# Mutations in a minibinder against the valyl-tRNA synthetase modifier

An asparagine marks the middle of the binding site on the target, the valyl-tRNA synthetase modifier. It projects from a helical surface and forms hydrogen bonds near the amino terminus of a 93-residue, three-helix minibinder. All structures and effects on binding described here are computed predictions, plausible but not measured.

Target sequence: MIVSCSVFADSNSDVIDFKRMTESTCFNPANHEAQELCEKSIKIMLLNATGIGYSEAACTAKALKDKDKCKKTSEEYMKLMRYGFTYK

Starting binder sequence: DNENLELLGFVIEMIADIARDLMKSGADPDVIKAHKKFFKSFIDGLEDIIDELEDLLKKATDSTVKKIVKNTLKTLKKEIKQMKKEEKAIFDN

This is the structural model for those sequences.
């Protein structure tokens, strides 16, 4: 018998709340304008990460055949992944 | 901020190149539909960011914040205009 320990009571709360995460990360009660700018920068970074991951998958699946652009995409993809494992 | 925007420009180019190659190669209609949805969602995300930055610019009092927001808006508006033009050129008959 398999018991699921990962199930939370409400399916509406199963999805990561990016708005809350962004607000928490950028929280700055001393400088609200800096907080808002930080939040927008994170949103752009999230679009970039999503786009790079999507593009790397497309290059791997050969949906895009431009070798130079796919090489650059793989370089950016690896930079994103390495940042998650090291602090540099 | 400049590196974030430079990367965004490259990402937008990649998204458009993928769309062109899928349409040119006659890819599976479901794959094209999925990419078209991704393309539109990316535009929608940029529009939301632009709207929020315009609101921030209206109320901002810090000159450094104003400068960064103005420069970011200039770049984003240029990119989204181009991306919308490409969406129409690639996906419209």
């Amino acid at each position: 018998m398999i018991v699921s320990c990962s199930v939370f009571a409400d399916s509406n709360s199963d999805v990561i709340d990016f708005k809350r995460m962004t607000e928490s990360t950028c929280f700055n009660p001393a400088n609200h304008e800096a907080q808002e700018l930080c939040e927008k920068s994170i949103k752009i970074m999230l679009l970039n990460a999503t786009g790079i991951g999507y593009s790397e998958a497309a290059c791997t699946a050969k949906a895009l055949k431009d070798k130079d652009k796919c090489k650059k995409t793989s370089e950016e993809y690896m930079k994103l992944m390495r940042y998650g494992f090291t602090y540099k | 901020d400049n590196e974030n925007l430079e990367l965004l420009g490259f990402v937008i180019e990649m998204i458009a190149d993928i769309a062109r190659d899928l349409m040119k190669s006659g890819a599976d209609p479901d794959v094209i539909k999925a990419h078209k949805k991704f393309f539109k969602s990316f535009i929608d995300g940029l529009e939301d960011i632009i709207d929020e930055l315009e609101d921030l610019l209206k109320k901002a009092t810090d000159s450094t914040v104003k400068k960064i927001v103005k420069n970011t808006l200039k770049t984003l508006k240029k990119e989204i205009k181009q991306m919308k033009k490409e969406e129409k050129a690639i996906f419209d008959n």

In the starting model, binder helix 1 runs from this asparagine, target Asn48, past Ile52 toward Leu64 and Lys69. Helix 2 follows the target surface from Tyr54 to Glu36, and helix 3 and the loop before it meet target Glu33 and Leu37. Each variant is made from the running best and compared with it.

## I49Y

The I49Y variant is inferior by the score, and the starting design remains the running best. In binder helix 2, Ile49 rests against target Lys43, Ile44 and Leu47. Tyrosine keeps Lys43 and Ile44 and reaches Lys40, hydrogen bonding to its backbone, but leaves Leu47. Along the same helix, binder Leu46 loses target Leu47, binder Leu56 loses target Leu37, and binder Lys59 loses its salt bridge to target Glu36. The larger ring probably disturbs the seating of helix 2 more than the new hydrogen bond can offset.

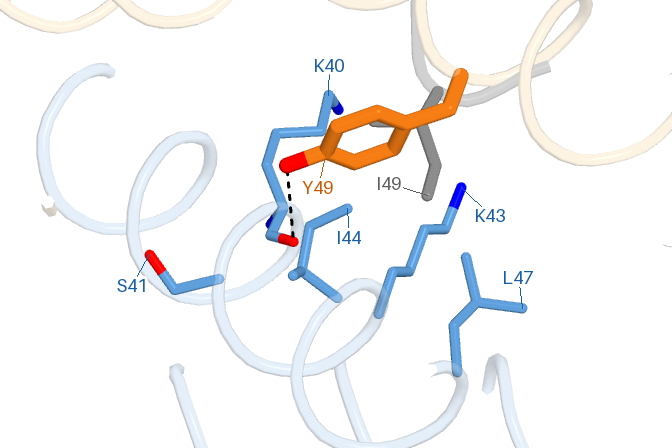
Binder mutation I49Y, with the old side chain in gray, the new one in orange, and target Lys40, Ser41, Lys43, Ile44 and Leu47 in blue. Here and below, any dashes link polar atoms that lie close in one sampled model; the text follows the consensus of the predictions, so the two can differ.

## I68L

Predicted binding is about the same with I68L, which is not carried forward. Both isoleucine and leucine at this helix 3 position lie against target Leu37, suggesting that this hydrophobic contact tolerates either branching pattern.

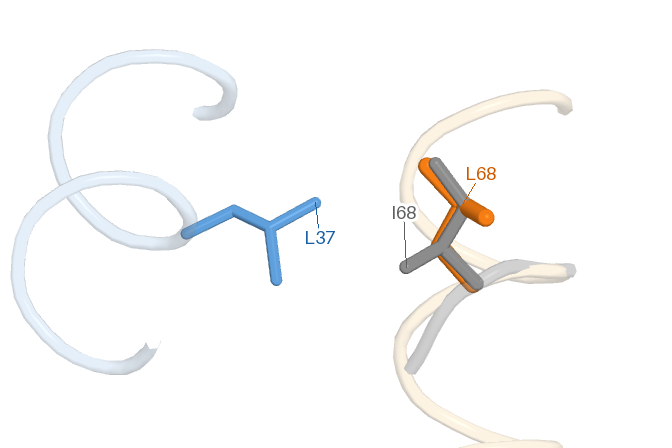
Binder mutation I68L beside target Leu37.

## M14T

With M14T, predicted binding is stronger, and the variant becomes the running best. Met14 in binder helix 1 touches target Ser55, Leu64 and Lys69, whereas the shorter threonine retains only Lys69. Elsewhere on the helix, binder Phe10 gains contact with target Lys69, and binder Asp21 with target Lys65. One interpretation is that removing a long side chain lets helix 1 settle better against this end of the site. A mutation can thus shed contacts of its own while its neighbors gain them.

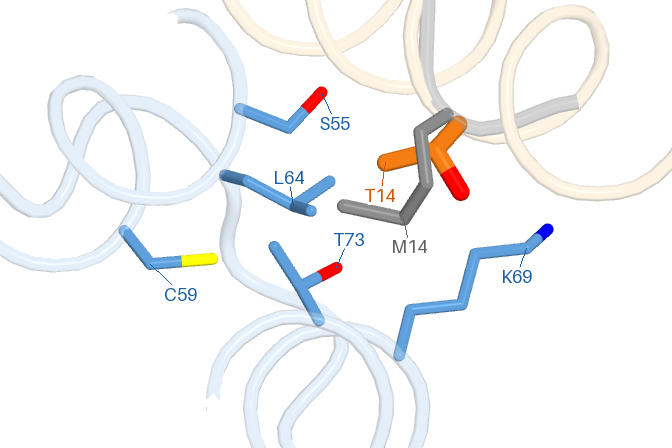
Binder mutation M14T with target Ser55, Cys59, Leu64, Lys69 and Thr73.

## K78S

K78S is comparable to the running best by the score and is not kept. Neither lysine nor serine at this helix 3 position makes a lasting contact with the target, so dropping the charge removes no evident interaction.

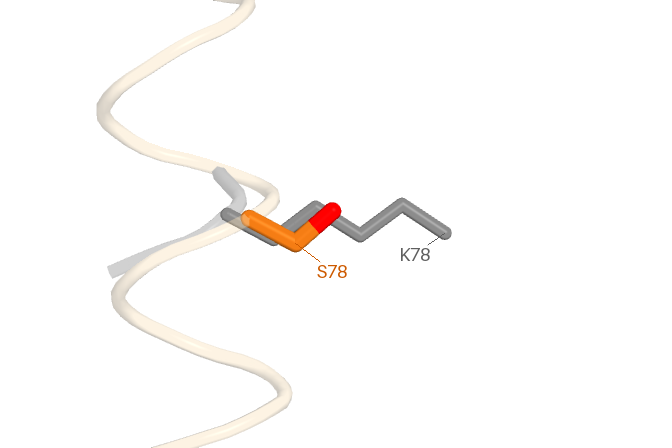
Binder mutation K78S, with no target residue near enough to draw.

## K36R/I49V

The pair K36R/I49V leaves predicted binding essentially unchanged, and neither mutation is retained. Both lie in binder helix 2, where position 36 does not engage the target as lysine or arginine. Val49, a carbon shorter than isoleucine, keeps target Lys43 and Ile44 but no longer reaches Leu47. Binder Thr14 also loses target Lys69. These losses appear to cost little in this combination.

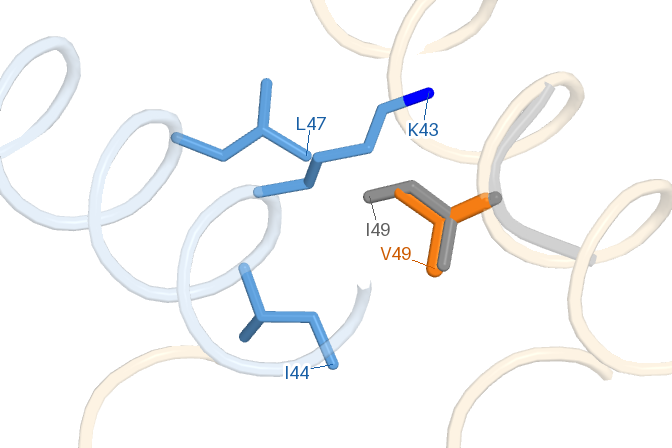
Binder mutation I49V with target Lys43, Ile44 and Leu47.

## V11P/V65I

Predicted binding is far weaker for V11P/V65I, so the M14T design stays the running best. In binder helix 1, Val11 covers target Gly51 and Ile52, while proline touches only Gly51. Binder Asn4 also loses its hydrogen bond to the backbone of target Ser41 and its packing against Ile44 and Met45. In helix 3, Ile65 keeps the valine's contact with target Glu33 and adds Ala34.

Proline lacks the amide hydrogen needed for regular helical bonding, so a distorted helix 1 is a likely explanation and would fit the losses at Asn4. Neither mutation is tested alone, however, and their effects cannot be separated.

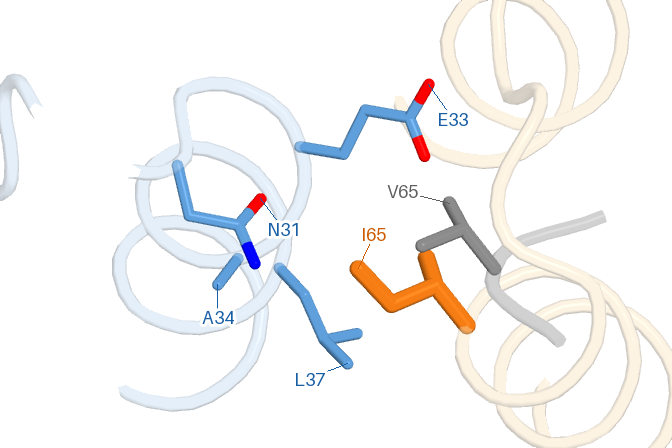
Binder mutation V65I with target Asn31, Glu33, Ala34 and Leu37.

## K67R

K67R makes no appreciable difference to the score and is set aside. The exchange preserves a positive charge in binder helix 3, at a position where neither side chain holds on to the target.

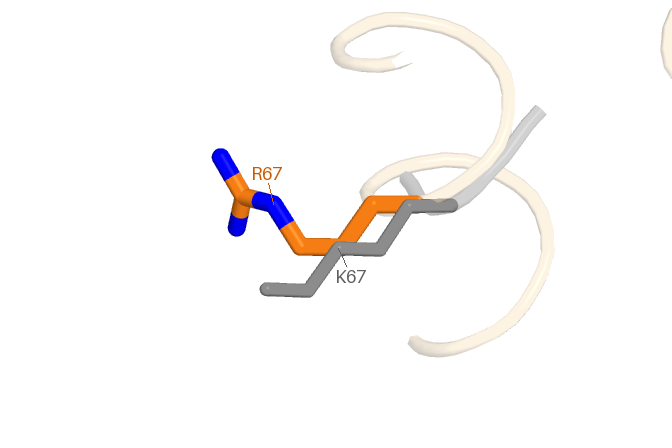
Binder mutation K67R, with no target residue within drawing range.

## D48N

The D48N variant is level with the running best by the score and is not adopted. Binder Asp48 in helix 2 has no stable target partner, and the asparagine only grazes target Lys43. The charge at this edge position seems to matter little.

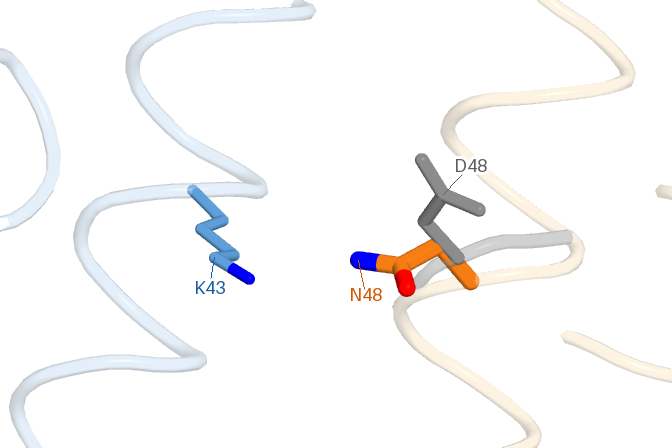
Binder mutation D48N near target Lys43.

## K59R

With K59R, predicted binding stays about where it was, and the running best is unchanged. Binder Lys59, near the end of helix 2, forms a salt bridge with target Glu36. Arginine forms the same bridge, consistent with either positive side chain suiting this carboxylate.

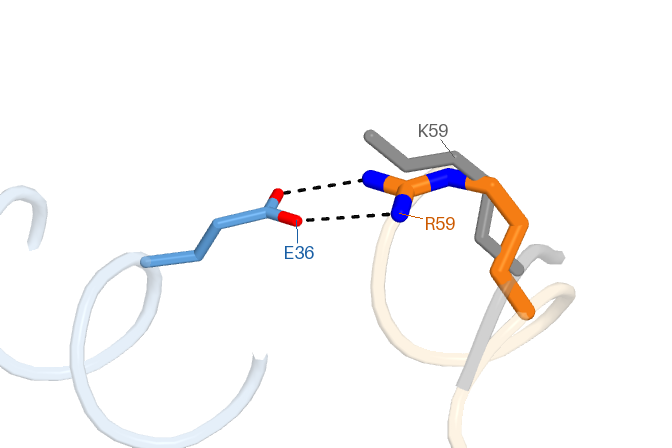
Binder mutation K59R beside target Glu36.

## S63K

S63K is neither superior nor inferior by the score and is not carried forward. Position 63 opens binder helix 3, just after the loop that meets target Glu33. Although a lysine could in principle pair with an acidic group, neither it nor the original serine makes a persistent target contact.

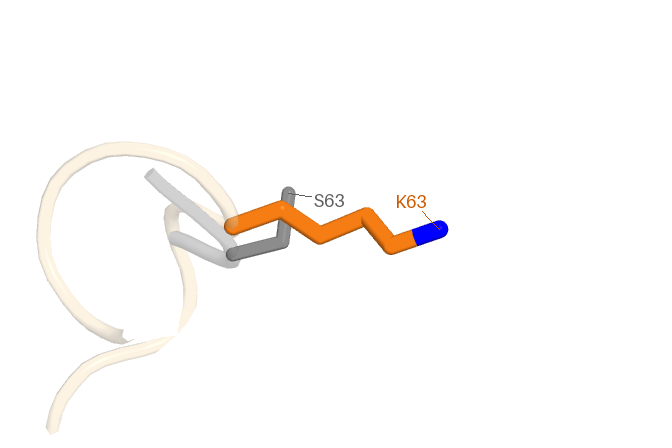
Binder mutation S63K, with no target residue close enough to show.

## K77R/I80V

Predicted binding is similar after K77R/I80V, and the pair is dropped. Both are conservative mutations in binder helix 3, one keeping a positive charge and the other a branched hydrophobic side chain. Neither position engages the target before or after.

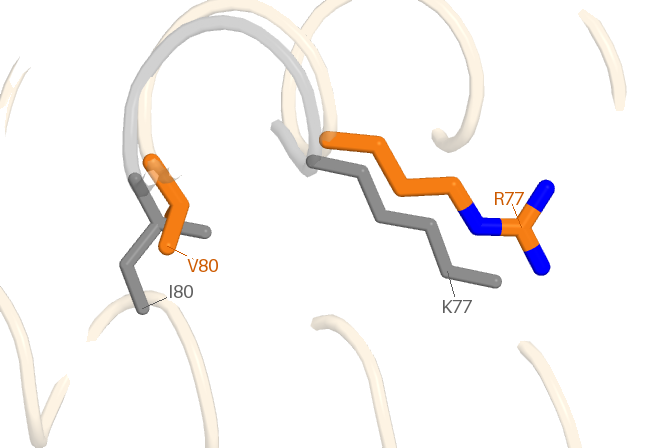
Binder mutations K77R/I80V, with no target residue near enough to draw.

## D1N

D1N leaves the score essentially as it is and is not retained. The binder's terminal aspartate only brushes target Ser41, and asparagine has no lasting contact. Binder Asn4 also loses its packing against target Met45, apparently at little cost.

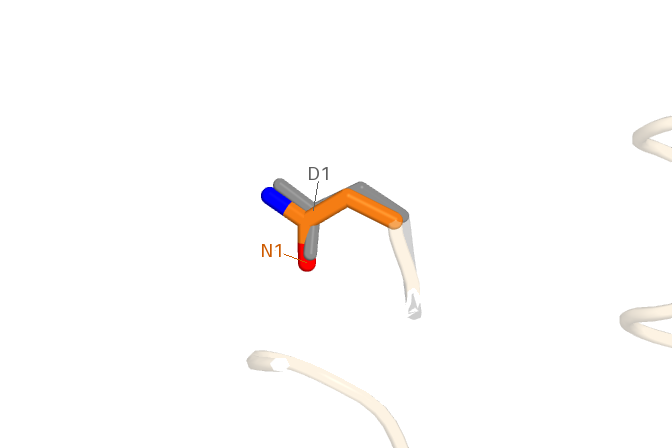
Binder mutation D1N, with no target residue within drawing range.

## F39M/K59R

The F39M/K59R variant is superior by the score and becomes the running best, adding both helix 2 mutations to M14T. Binder position 39 has no sustained target contact as phenylalanine or methionine, and Arg59 preserves the salt bridge to target Glu36. The contacts therefore do not explain the gain.

Because K59R alone makes little difference on the same background, the result points to F39M or to the combination. A flexible methionine might adjust how the binder's helices fit together, but this is conjecture.

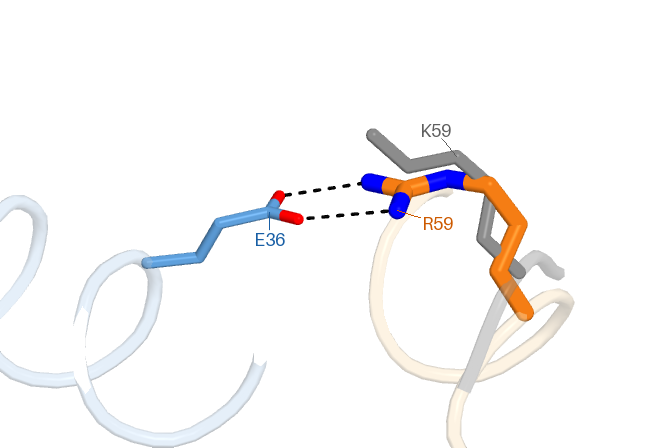
Binder mutation K59R with target Glu36.

## T75S/Q82E

For T75S/Q82E, predicted binding is about equal to that of the running best, and neither mutation is kept. One trims a methyl group from binder helix 3 and the other adds a negative charge. Neither the old nor the new side chains have a regular partner on the target.

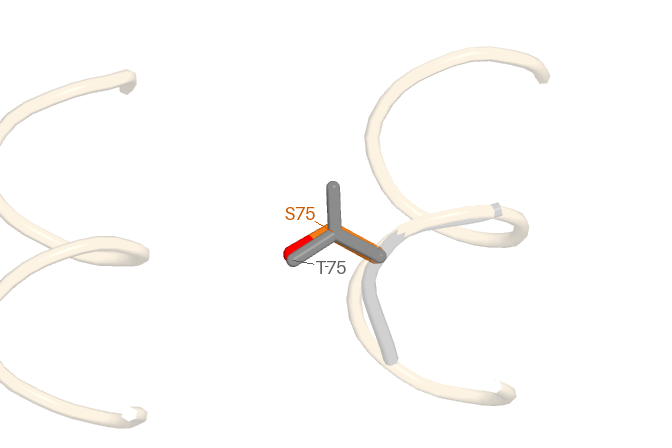
Binder mutation T75S, with no target residue close enough to show.

## F10V

F10V gives weaker predicted binding, so the running best keeps its phenylalanine. The ring of Phe10 in binder helix 1 lies against target Ile52, Lys69, Lys72 and Thr73, and valine maintains none of these contacts. The hydrocarbon portions of lysine and threonine can join an isoleucine in cradling an aromatic ring, and valine is probably too short to reach them.

Binder Glu13 gains a salt bridge to target Lys69, binder Leu22 meets target Ala63, and binder Asp17 is no longer close to the like-charged target Asp66. These seemingly favorable changes do not appear to make up for the ring.

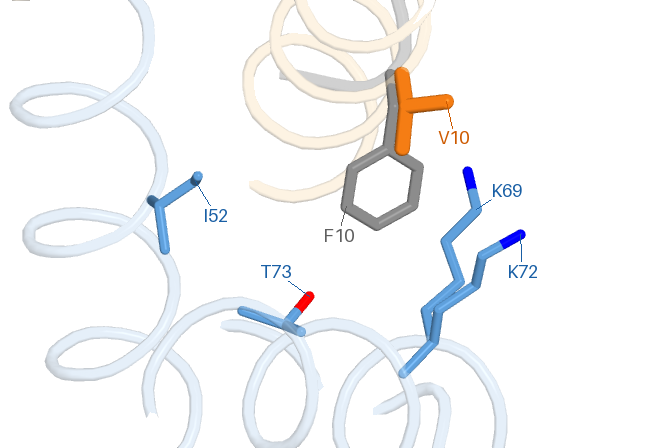
Binder mutation F10V with target Ile52, Lys69, Lys72 and Thr73.

## F10Q/F38K

By the score, F10Q/F38K is inferior, and it is not carried forward. Binder Gln10 makes only glancing contact with target Lys72 in place of the ring's broad packing. In helix 2, Phe38 lies against target Thr50 and Tyr54, whereas lysine keeps only Tyr54. Binder Val11 also loses target Ile52, and binder Asp21 loses target Lys65, while the salt bridge from binder Glu13 to target Lys69 appears again.

Replacing both rings with polar side chains probably sacrifices nonpolar packing. That reading agrees with F10V, although the share due to each mutation here is unknown.

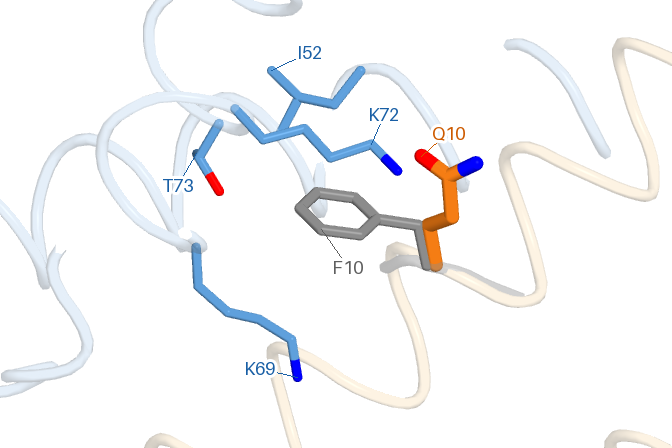
Binder mutation F10Q with target Ile52, Lys69, Lys72 and Thr73.

## I49V

On its own, I49V has little effect on predicted binding and is not adopted. In the running best, binder Ile49 now touches only target Lys43 and Ile44, and valine preserves both contacts. Together with I49Y and K36R/I49V, this suggests that the position accepts a compact aliphatic side chain more readily than a large aromatic one.

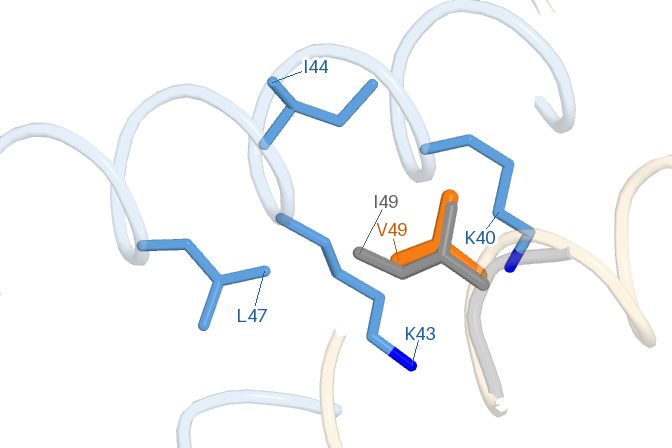
Binder mutation I49V with target Lys40, Lys43, Ile44 and Leu47.

## M14T/F39M/K59R and the preferences of the site

The best design overall carries M14T/F39M/K59R. It is far superior to the starting design by the score, and its interface is predicted with confidence.

Final binder sequence: DNENLELLGFVIETIADIARDLMKSGADPDVIKAHKKFMKSFIDGLEDIIDELEDLLKRATDSTVKKIVKNTLKTLKKEIKQMKKEEKAIFDN

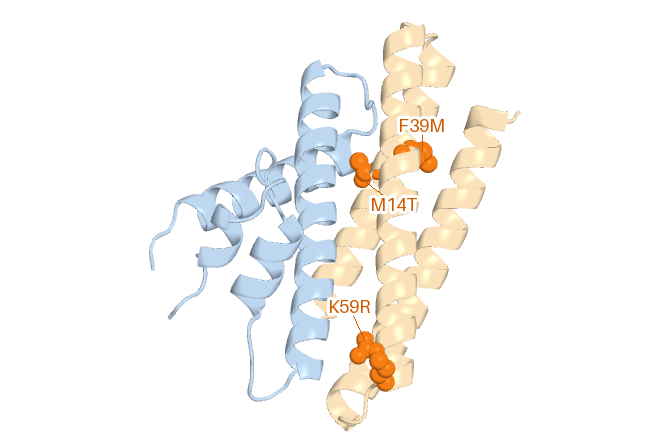
The final complex, with the target in pale blue, the binder in pale orange, and the M14T/F39M/K59R side chains as orange spheres.

The predictions favor a binder with an unbroken helix 1 and a large nonpolar side chain at position 10, here phenylalanine, set among target Ile52, Lys69, Lys72 and Thr73. Beside it, binder Val11 covers target Gly51 and Ile52, and the short threonine is preferred to methionine at position 14. In helix 2, position 49 suits isoleucine or valine against target Lys43 and Ile44, and position 59 pairs with target Glu36 as lysine or arginine. Binder Met39 is favored in combination with Arg59, for reasons the contacts leave open.

Other parts of the modelled interface are not tested individually. Binder Asn4 and the Leu8 backbone hydrogen bond to target Asn48, and binder His35 and Phe38 meet target Tyr54. Hydrophobic side chains cover the target's leucines, with binder Ile18 on Leu64, Phe42 and Leu46 on Leu47, and Leu56 on Leu37, while binder Glu52 pairs with target Lys40 and Lys43.

The predictions argue against shrinking binder Phe10 to valine or placing tyrosine at position 49, even when new polar contacts appear. On the evidence of paired mutations, they also discourage proline within helix 1 and polar replacements for both Phe10 and Phe38. Most mutations away from the interface change little, so the favored course is to preserve the helices and their nonpolar packing, with side chains sized to the space the target offers.